# Changing an antibody's loops against RecX

A lone tryptophan, in a loop between helices, marked the binding site on the regulatory protein RecX from unclassified Queuovirinae. All structures and binding outcomes here were predicted by computer, not measured.

Target: MFKTSRDSILYFANQPAGYIAVRKFLKEDVQSALDKMERQGFIKKEYENLSEICYKATRHGKAEFITLQIKRRLALGWDVSKLEAELSLLSTDRIK

Starting antibody Fv: VH: EVQLVQSGRGLVRPGGSLRLSCAASGFTFSSSAMSWVRQGPGMGLEWVSTIYQNSGYTYYVDSVKGRFTISRDNSKDTLFLHMTSLRAEDTAVYYCAKADFSEDSPDAFDSWGQGTLVTVSS VL: DIVMTQSPSTLSASVGDRVTITCRASQSVFSYLAWYQQKPGKAPKLLMYKASNLQTGVPSRFSGSGSGTEFTLTISSLQTDDFATYYCQKNTLYPYTFGPGTKVEIK

Predicted complex (target, then binder):
């Protein structure tokens, strides 16, 4: 079964710095998921060297991760108030 | 095929109560978030309420908080809206709607009931 | 609460015209925006979700674009079936507010 963009989003969004370094020798299905997430605007390539490609989560990628966590928690009846607050702050962030 | 079949029209006086129902078929009801949307005469659409798969999580537009209660019976695949303390401004066609809850779909309403006219008039 | 607006409120067009409808949010809704078509006496019909994804069964002449605070719905070549009212809706940060609508009328 091909890995979903959801697994890739969770991986990138959970990185402490909001960055991900991906080894160039990854399997094609992982690279395809990264390409899809980049096309969706969730991550952006920051730099590339001989062994790695580094991606950074975008504002929309962070919002997508938070949104997926909210959906999962709501389906289980779990509290979402902290996640909703984070999403609201991200929505009001004045980036110009 | 997804179907949402709503209860018939209601006429009620101000301060009265009414319960709307929406019977679902053609999808796994217990796995979907469900919503009510209303439309006043000559007016646009207004989101009213959403209930998630677990009935413990509900959201309401401010104008109906404390007066309307959304609920669901997953054993009967039925959504309800219990309306109390009705006002003239609650007069509208009420639609039930379902959202696709998959990872790649937002909470957009991909299926709608036929609508139920509620008239609040003295 | 995030305010949703649409422009124009009414648009007159002829069959074959390219039609563009705009929806604006008072704060970022990221890409969580849907478009609906509604004809008199009928329930709304989902056209687009997540700003730019075409719903299954919707003609390819419909397209959506935008992110953040400004979004557009475009009909590349208007057909007789497309005379209707169009609503945008934000699908994040409750309440899930609709825009006020854009009525597309025959010229």
């Amino acid at each position: 079964m091909f890995k979903t963009s959801r697994d890739s989003i969770l991986y990138f969004a959970n990185q402490p710095a909001g960055y991900i370094a991906v080894r160039k020798f990854l399997k094609e299905d992982v690279q395809s998921a990264l390409d899809k997430m980049e096309r969706q605007g969730f991550i952006k390539k920051e730099y590339e060297n001989l062994s790695e490609i580094c991606y950074k989560a975008t504002r929309h990628g962070k919002a997508e991760f938070i949104t997926l966590q909210i959906k999962r928690r709501l389906a289980l009846g779990w509290d979402v108030s902290k996640l909703e607050a984070e999403l609201s702050l991200l929505s009001t962030d004045r980036i110009k | 095929e997804v179907q949402l079949v709503q209860s018939g029209r209601g006429l009620v006086r101000p301060g009265g109560s009414l319960r709307l129902s929406c019977a679902a078929s053609g999808f796994t009801f217990s796995s979907s978030a469900m919503s009510w949307v209303r439309q006043g005469p000559g007016m646009g659409l207004e989101w009213v309420s959403t209930i998630y798969q677990n009935s413990g999580y509900t959201y309401y537009v401010d104008s109906v908080k404390g007066r309307f209660t959304i609920s669901r019976d997953n054993s009967k695949d039925t959504l309800f809206l219990h309306m109390t303390s009705l006002r003239a401004e609650d007069t509208a066609v009420y639609y039930c709607a379902k959202a696709d809850f998959s990872e790649d779909s937002p909470d957009a309403f991909d299926s709608w009931g036929q609508g139920t006219l509620v008239t609040v008039s003295s | 609460d995030i305010v949703m607006t649409q422009s124009p409120s009414t648009l007159s067009a002829s069959v074959g015209d390219r039609v563009t409808i705009t929806c604006r949010a008072s704060q970022s809704v990221f890409s969580y925006l849907a478009w609906y078509q509604q004809k008199p006496g009928k329930a709304p019909k989902l056209l687009m979700y997540k700003a730019s994804n075409l719903q299954t069964g919707v003609p390819s002449r419909f397209s959506g674009s935008g992110s953040g605070t400004e979004f557009t719905l475009t009909i590349s070549s208007l057909q007789t079936d497309d005379f209707a009212t169009y609503y945008c809706q934000k699908n994040t940060l409750y309440p899930y507010t609709f825009g006020p609508g854009t009525k597309v009328e025959i010229k």

Binder residues carry VH or VL and are numbered sequentially along each chain; unprefixed residues are the target's. The starting design was the first running best.

## VL F30Y, Y32K and K50T

VL F30 nestled among H60, A63, L87, L90 and S91. VL Y32 touched T67 and hydrogen-bonded to E64, the salt-bridge partner of VL K50. With all three changed, the binder was predicted to be far poorer than the running best. No reliable pose emerged, so disruption around E64 was only a possible cause.

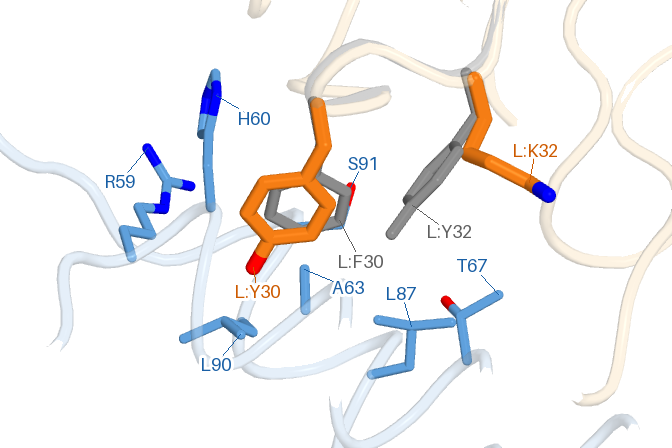
VL F30Y and Y32K overlaid on the earlier pose near H60 and T67, with old side chains gray, new ones orange and target residues blue. In every panel, a dashed line is a polar contact in that particular model; the text counts only contacts that most of the models share.

## VH Y57Q, Y59F and D107G; VL Y32S

VH Y57 hydrogen-bonded to the backbone of W78 and D79, VH Y59 to E84, and VL Y32 to E64; VH D107 grazed K71. Think of this variant as a predicted downgrade. Those hydrogen bonds vanished, probably outweighing a new one from VH Q57 to the G77 backbone.

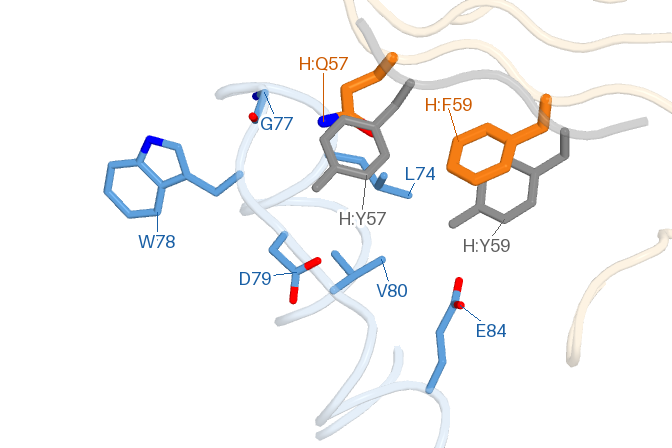
VH Y57Q and Y59F near G77, W78 and E84.

## VH Y59P and F101D; VL Q27Y and Y32L

VH F101 rested on K71 and A75, while VH Y59, VL Q27 and VL Y32 hydrogen-bonded to E84, S91 and E64, respectively. As a result of the changes, predicted affinity fell sharply. VL Y27 reached T92 and VL L32 kept T67, but packing apparently could not replace those bonds.

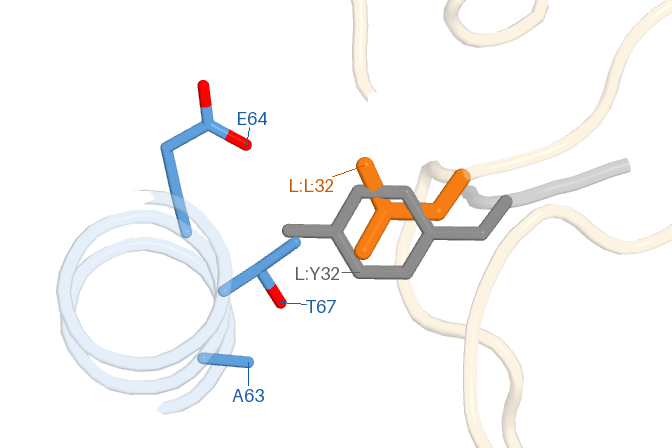
VL Y32L beside A63, E64 and T67.

## VH N54H and P106R; VL F30V and S31T

VH N54 touched G77, VH P106 grazed K71, VL S31 brushed H60, and VL F30 covered the patch around A63 and L90. Computed against the running best, the outcome was strongly negative. The variant could not be placed confidently; valine may have been too small for that patch.

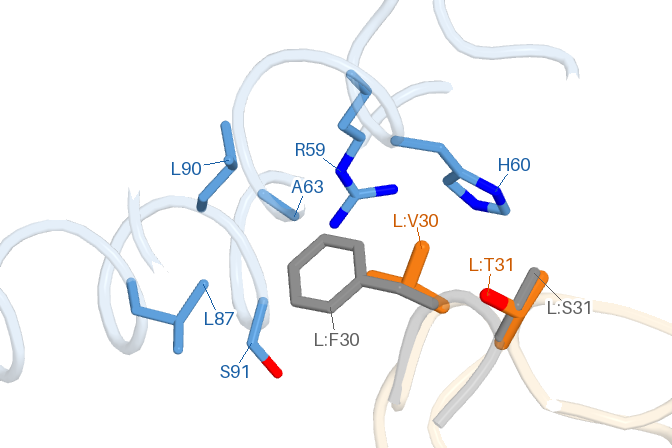
VL F30V and S31T overlaid on the earlier pose near H60 and L90.

## VH S31K, F101N, E103D and P106G

VH S31 had no lasting contact, VH F101 met K71 and A75, VH E103 paired with R6, and VH P106 grazed K71. Scored against the target, this variant showed about the same predicted affinity and was not kept. VH N101 only brushed K71, but VH D103 paired with R72 and VH S105 bonded to K71, perhaps compensating.

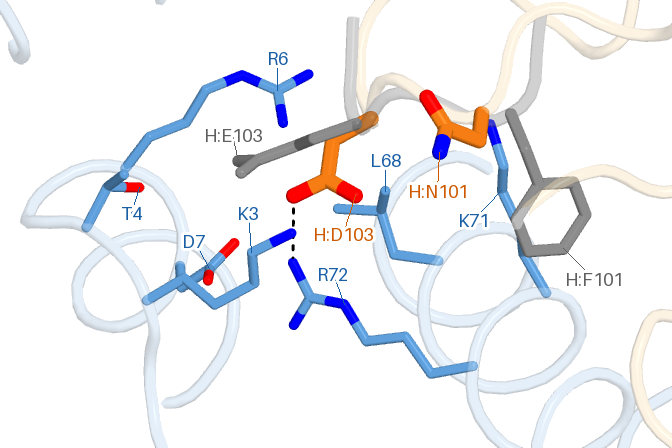
VH E103D and F101N near R6, K71 and R72.

## VH Y52F, Y57R, F101R and D107L

VH Y52 touched L74, VH Y57 lined the tryptophan loop, and VH F101 leaned on K71, which VH D107 grazed. The changes were evaluated, and the prediction was strongly unfavorable. There was no dependable pose to explain it, though arginine near K71 might have been repelled.

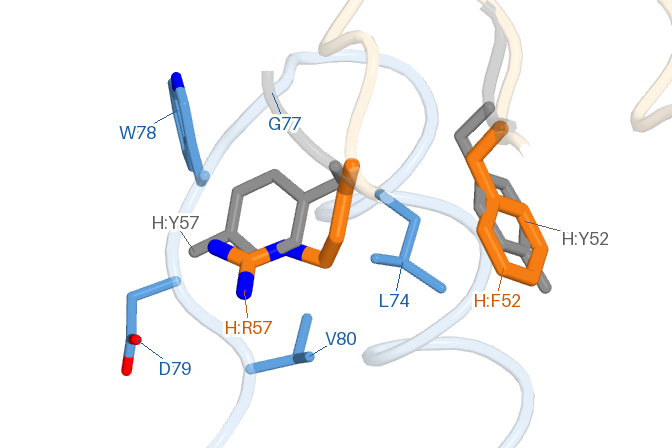
VH Y57R and Y52F near L74, G77 and W78.

## VH Y59N and P106Q; VL S28Q and F30V

VH Y59 bonded to E84, VH P106 brushed K71, the VL S28 backbone held S91, and VL F30 lay against A63 and L90. These changes likely made a far poorer binder, according to the prediction. Its placement was uncertain; removing two aromatic rings plausibly cost packing.

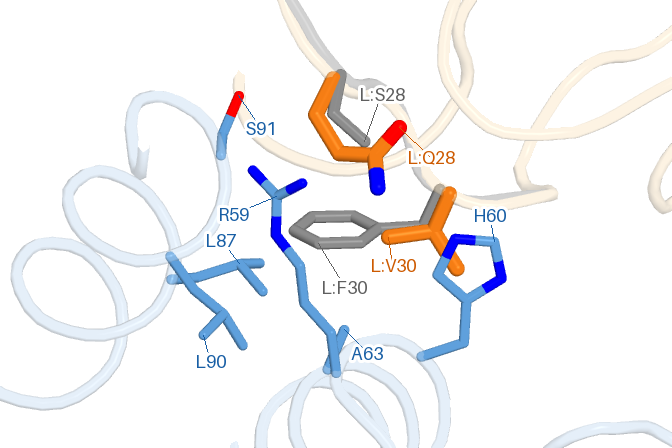
VL F30V and S28Q overlaid on the earlier pose near L90 and S91.

## VH N54T, G56K, Y57H and D104E

VH N54 touched G77 and VH Y57 lay along L74, G77 and W78; VH G56 and VH D104 had no steady partners. Think of this set as a predicted upgrade, which became the running best.

VH T54 added L76, VH K56 reached G77, and VH E104 met R6. VH H57 kept the backbone bond to W78 but lost that to D79. Broader coverage of the loop's start and glutamate's longer reach may have helped, though no change was tested alone.

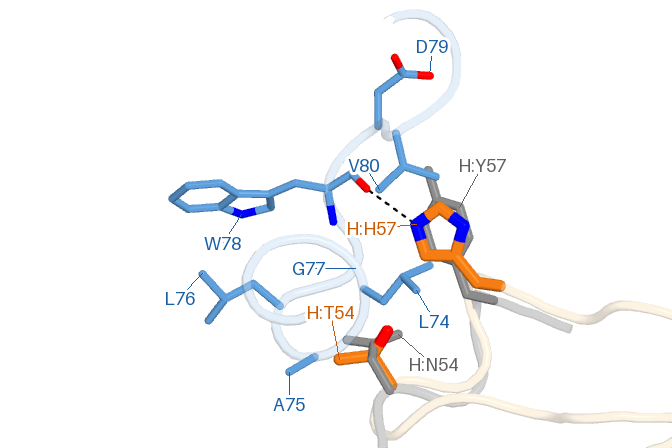
VH Y57H and N54T near L76, G77 and W78.

## VH F101N, E103D and F109M

VH F101 rested on K71 and A75, VH E103 now paired with R72, and VH F109 lacked a stable contact. After these changes, predicted affinity held, and the running best stayed. VH D103 retained the salt bridge, and a new VH D100 backbone bond to K71 possibly offset the missing ring.

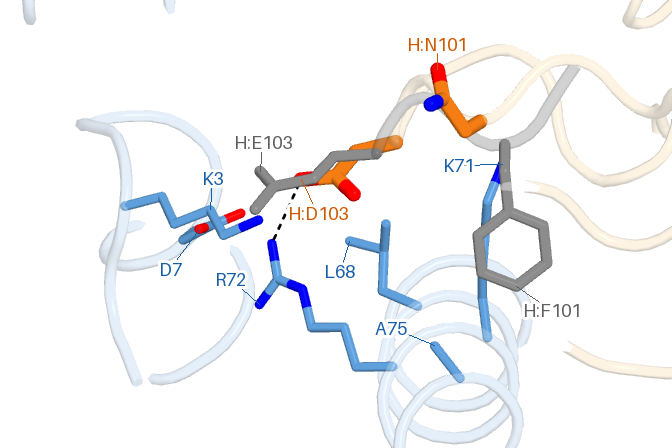
VH E103D and F101N near K71, R72 and A75.

## VH F101N; VL T92L and Y94K

VH F101 contacted K71 and A75, VL T92 skimmed L87, and VL Y94 had no steady partner. Computed against the running best, the outcome was positive, and all three changes were carried forward.

VL L92 settled against L87 and VL K94 formed a salt bridge with E84, although VL F30 let go of L87 and S91. Since VH F101N had appeared in two neutral variants, the VL pair, matching nonpolar to nonpolar and base to acid, seemed the likelier source.

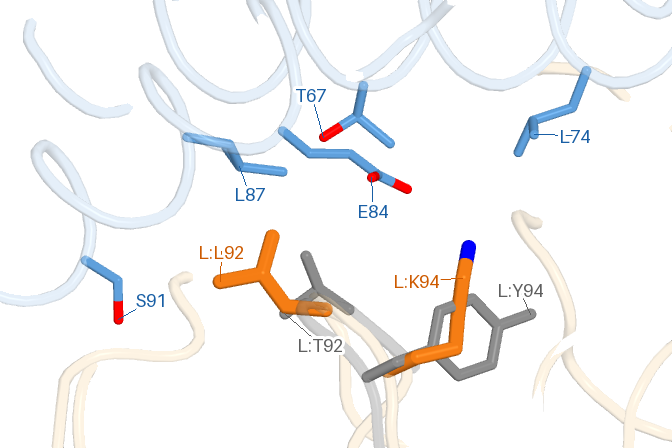
VL T92L and Y94K near E84 and L87.

## VH Y59N and D107S; VL F30Q

VH Y59 contacted L74 and E84, VH D107 grazed K71, and VL F30 sat among R59, H60, A63 and L90. Scored against the target, the variant showed a large predicted loss in affinity. No convincing pose remained; polar glutamine was perhaps a poor substitute for the phenyl ring.

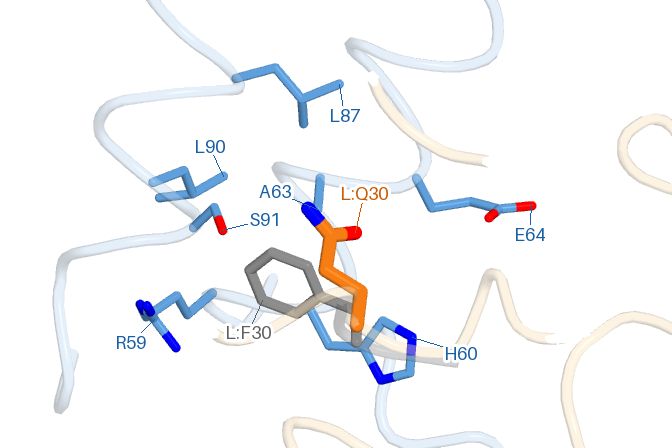
VL F30Q overlaid on the earlier pose near H60, A63 and L90.

## VH K56T and E103Y; VL Y32K

VH K56 touched G77, VH E103 paired with K3 and R72, and VL Y32 hydrogen-bonded to E64. On evaluation, the computed call was unfavorable. VH Y103 bonded to D7 but gave up both salt bridges, while VL K32 paired with E64 but approached the positive K71. Poorer charge matching was a plausible cause.

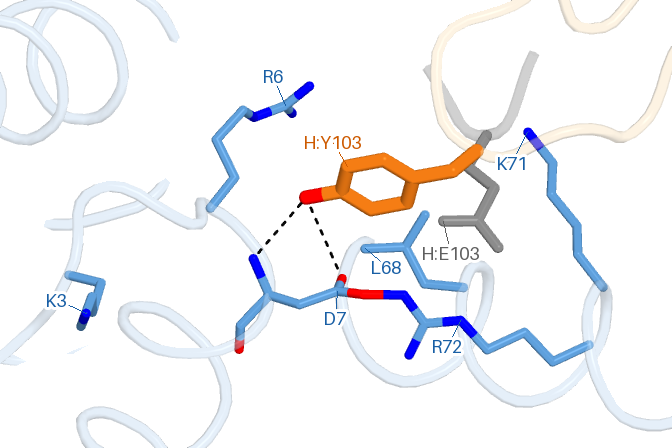
VH E103Y near K3, D7 and R72.

## VH Y52F, Q53L, K56R and E103D

VH Y52, Q53 and K56 touched the target's L74, A75 and G77, respectively, and VH E103 bridged K3 and R72. With these changes, the binder was expected to be far poorer than the running best. Most of those contacts survived, although the K3 bridge went, as did contacts elsewhere with L76 and R6. These shifts did not clearly explain so large a drop.

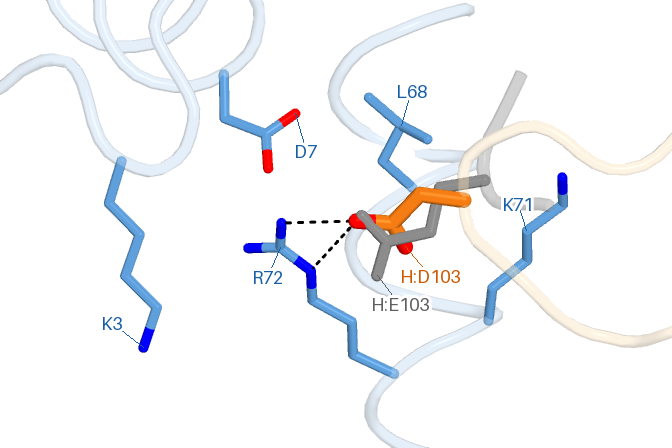
VH E103D near K3, L68 and R72.

## VH E103D and P106R; VL F30L and L93N

VH E103 paired with K3 and R72, VH P106 touched T67, VL F30 covered A63 and L90, and VL L93 met L87 and S88. Think of this variant as a steep predicted downgrade. With no trustworthy pose, weaker nonpolar packing by VL remained a guess.

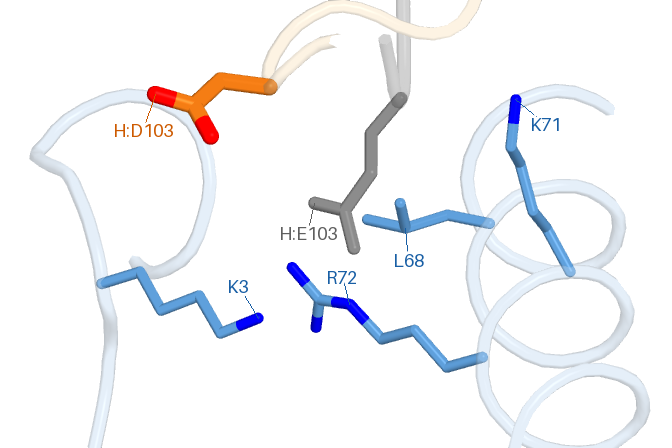
VH E103D overlaid on the earlier pose near K3 and R72.

## VH T54G and E104D; VL K94Y

VH T54 lay on L76 and G77, VH E104 paired with R6, and VL K94 with E84. As a result of the changes, modelled affinity decreased. VH G54 and VL Y94 made no lasting contact, and VH D104 hardly reached R6, suggesting that at least one lost interaction had mattered.

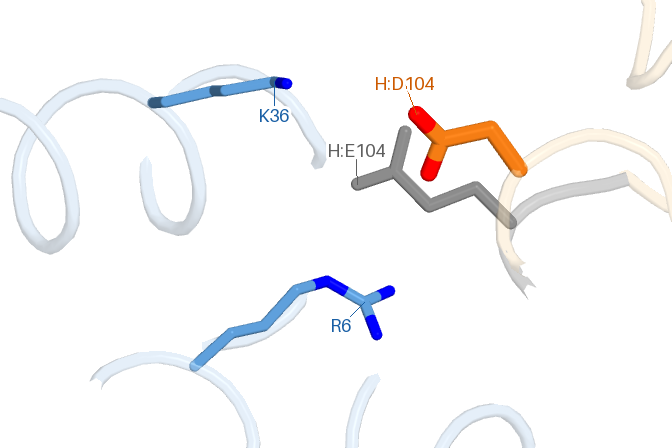
VH E104D near R6 and K36.

## The resulting design

The overall best combined VH N54T, G56K, Y57H, F101N and D104E with VL T92L and Y94K. It was predicted to bind better than the start, with moderate confidence in its interface.

Final design: VH: EVQLVQSGRGLVRPGGSLRLSCAASGFTFSSSAMSWVRQGPGMGLEWVSTIYQTSKHTYYVDSVKGRFTISRDNSKDTLFLHMTSLRAEDTAVYYCAKADNSEESPDAFDSWGQGTLVTVSS VL: DIVMTQSPSTLSASVGDRVTITCRASQSVFSYLAWYQQKPGKAPKLLMYKASNLQTGVPSRFSGSGSGTEFTLTISSLQTDDFATYYCQKNLLKPYTFGPGTKVEIK

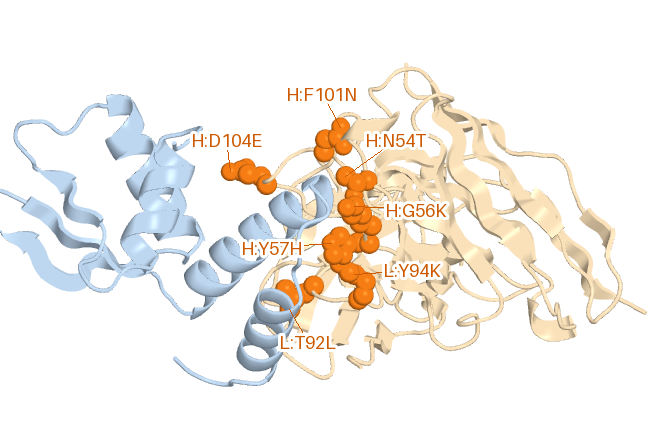
The final complex, with the target pale blue, the binder pale orange and changed side chains as orange spheres.

## What RecX wanted from a binder

Along the helices, the predictions favored phenylalanine at VL 30 against H60, A63 and L90, and hydrogen-bonding tyrosines at VL 32 and VH 59 for E64 and E84. Every variant replacing one of these fared worse, though always alongside other changes. Leucines at VL 92 and 93 suited L87.

Around the tryptophan loop, they favored tyrosine at VH 52 on L74, threonine at VH 54 and lysine at VH 56 covering L76 and G77, and a ring at VH 57 able to bond to the W78 backbone. VH 101 did not need a ring.

They also favored complementary charges: lysines at VL 50 and 94 for E64 and E84, and glutamates at VH 103 and 104 for K3, R72 and R6. The changes to avoid appeared to be stripping out the aromatic anchors, breaking these salt bridges without replacement, and placing positive charge near K71.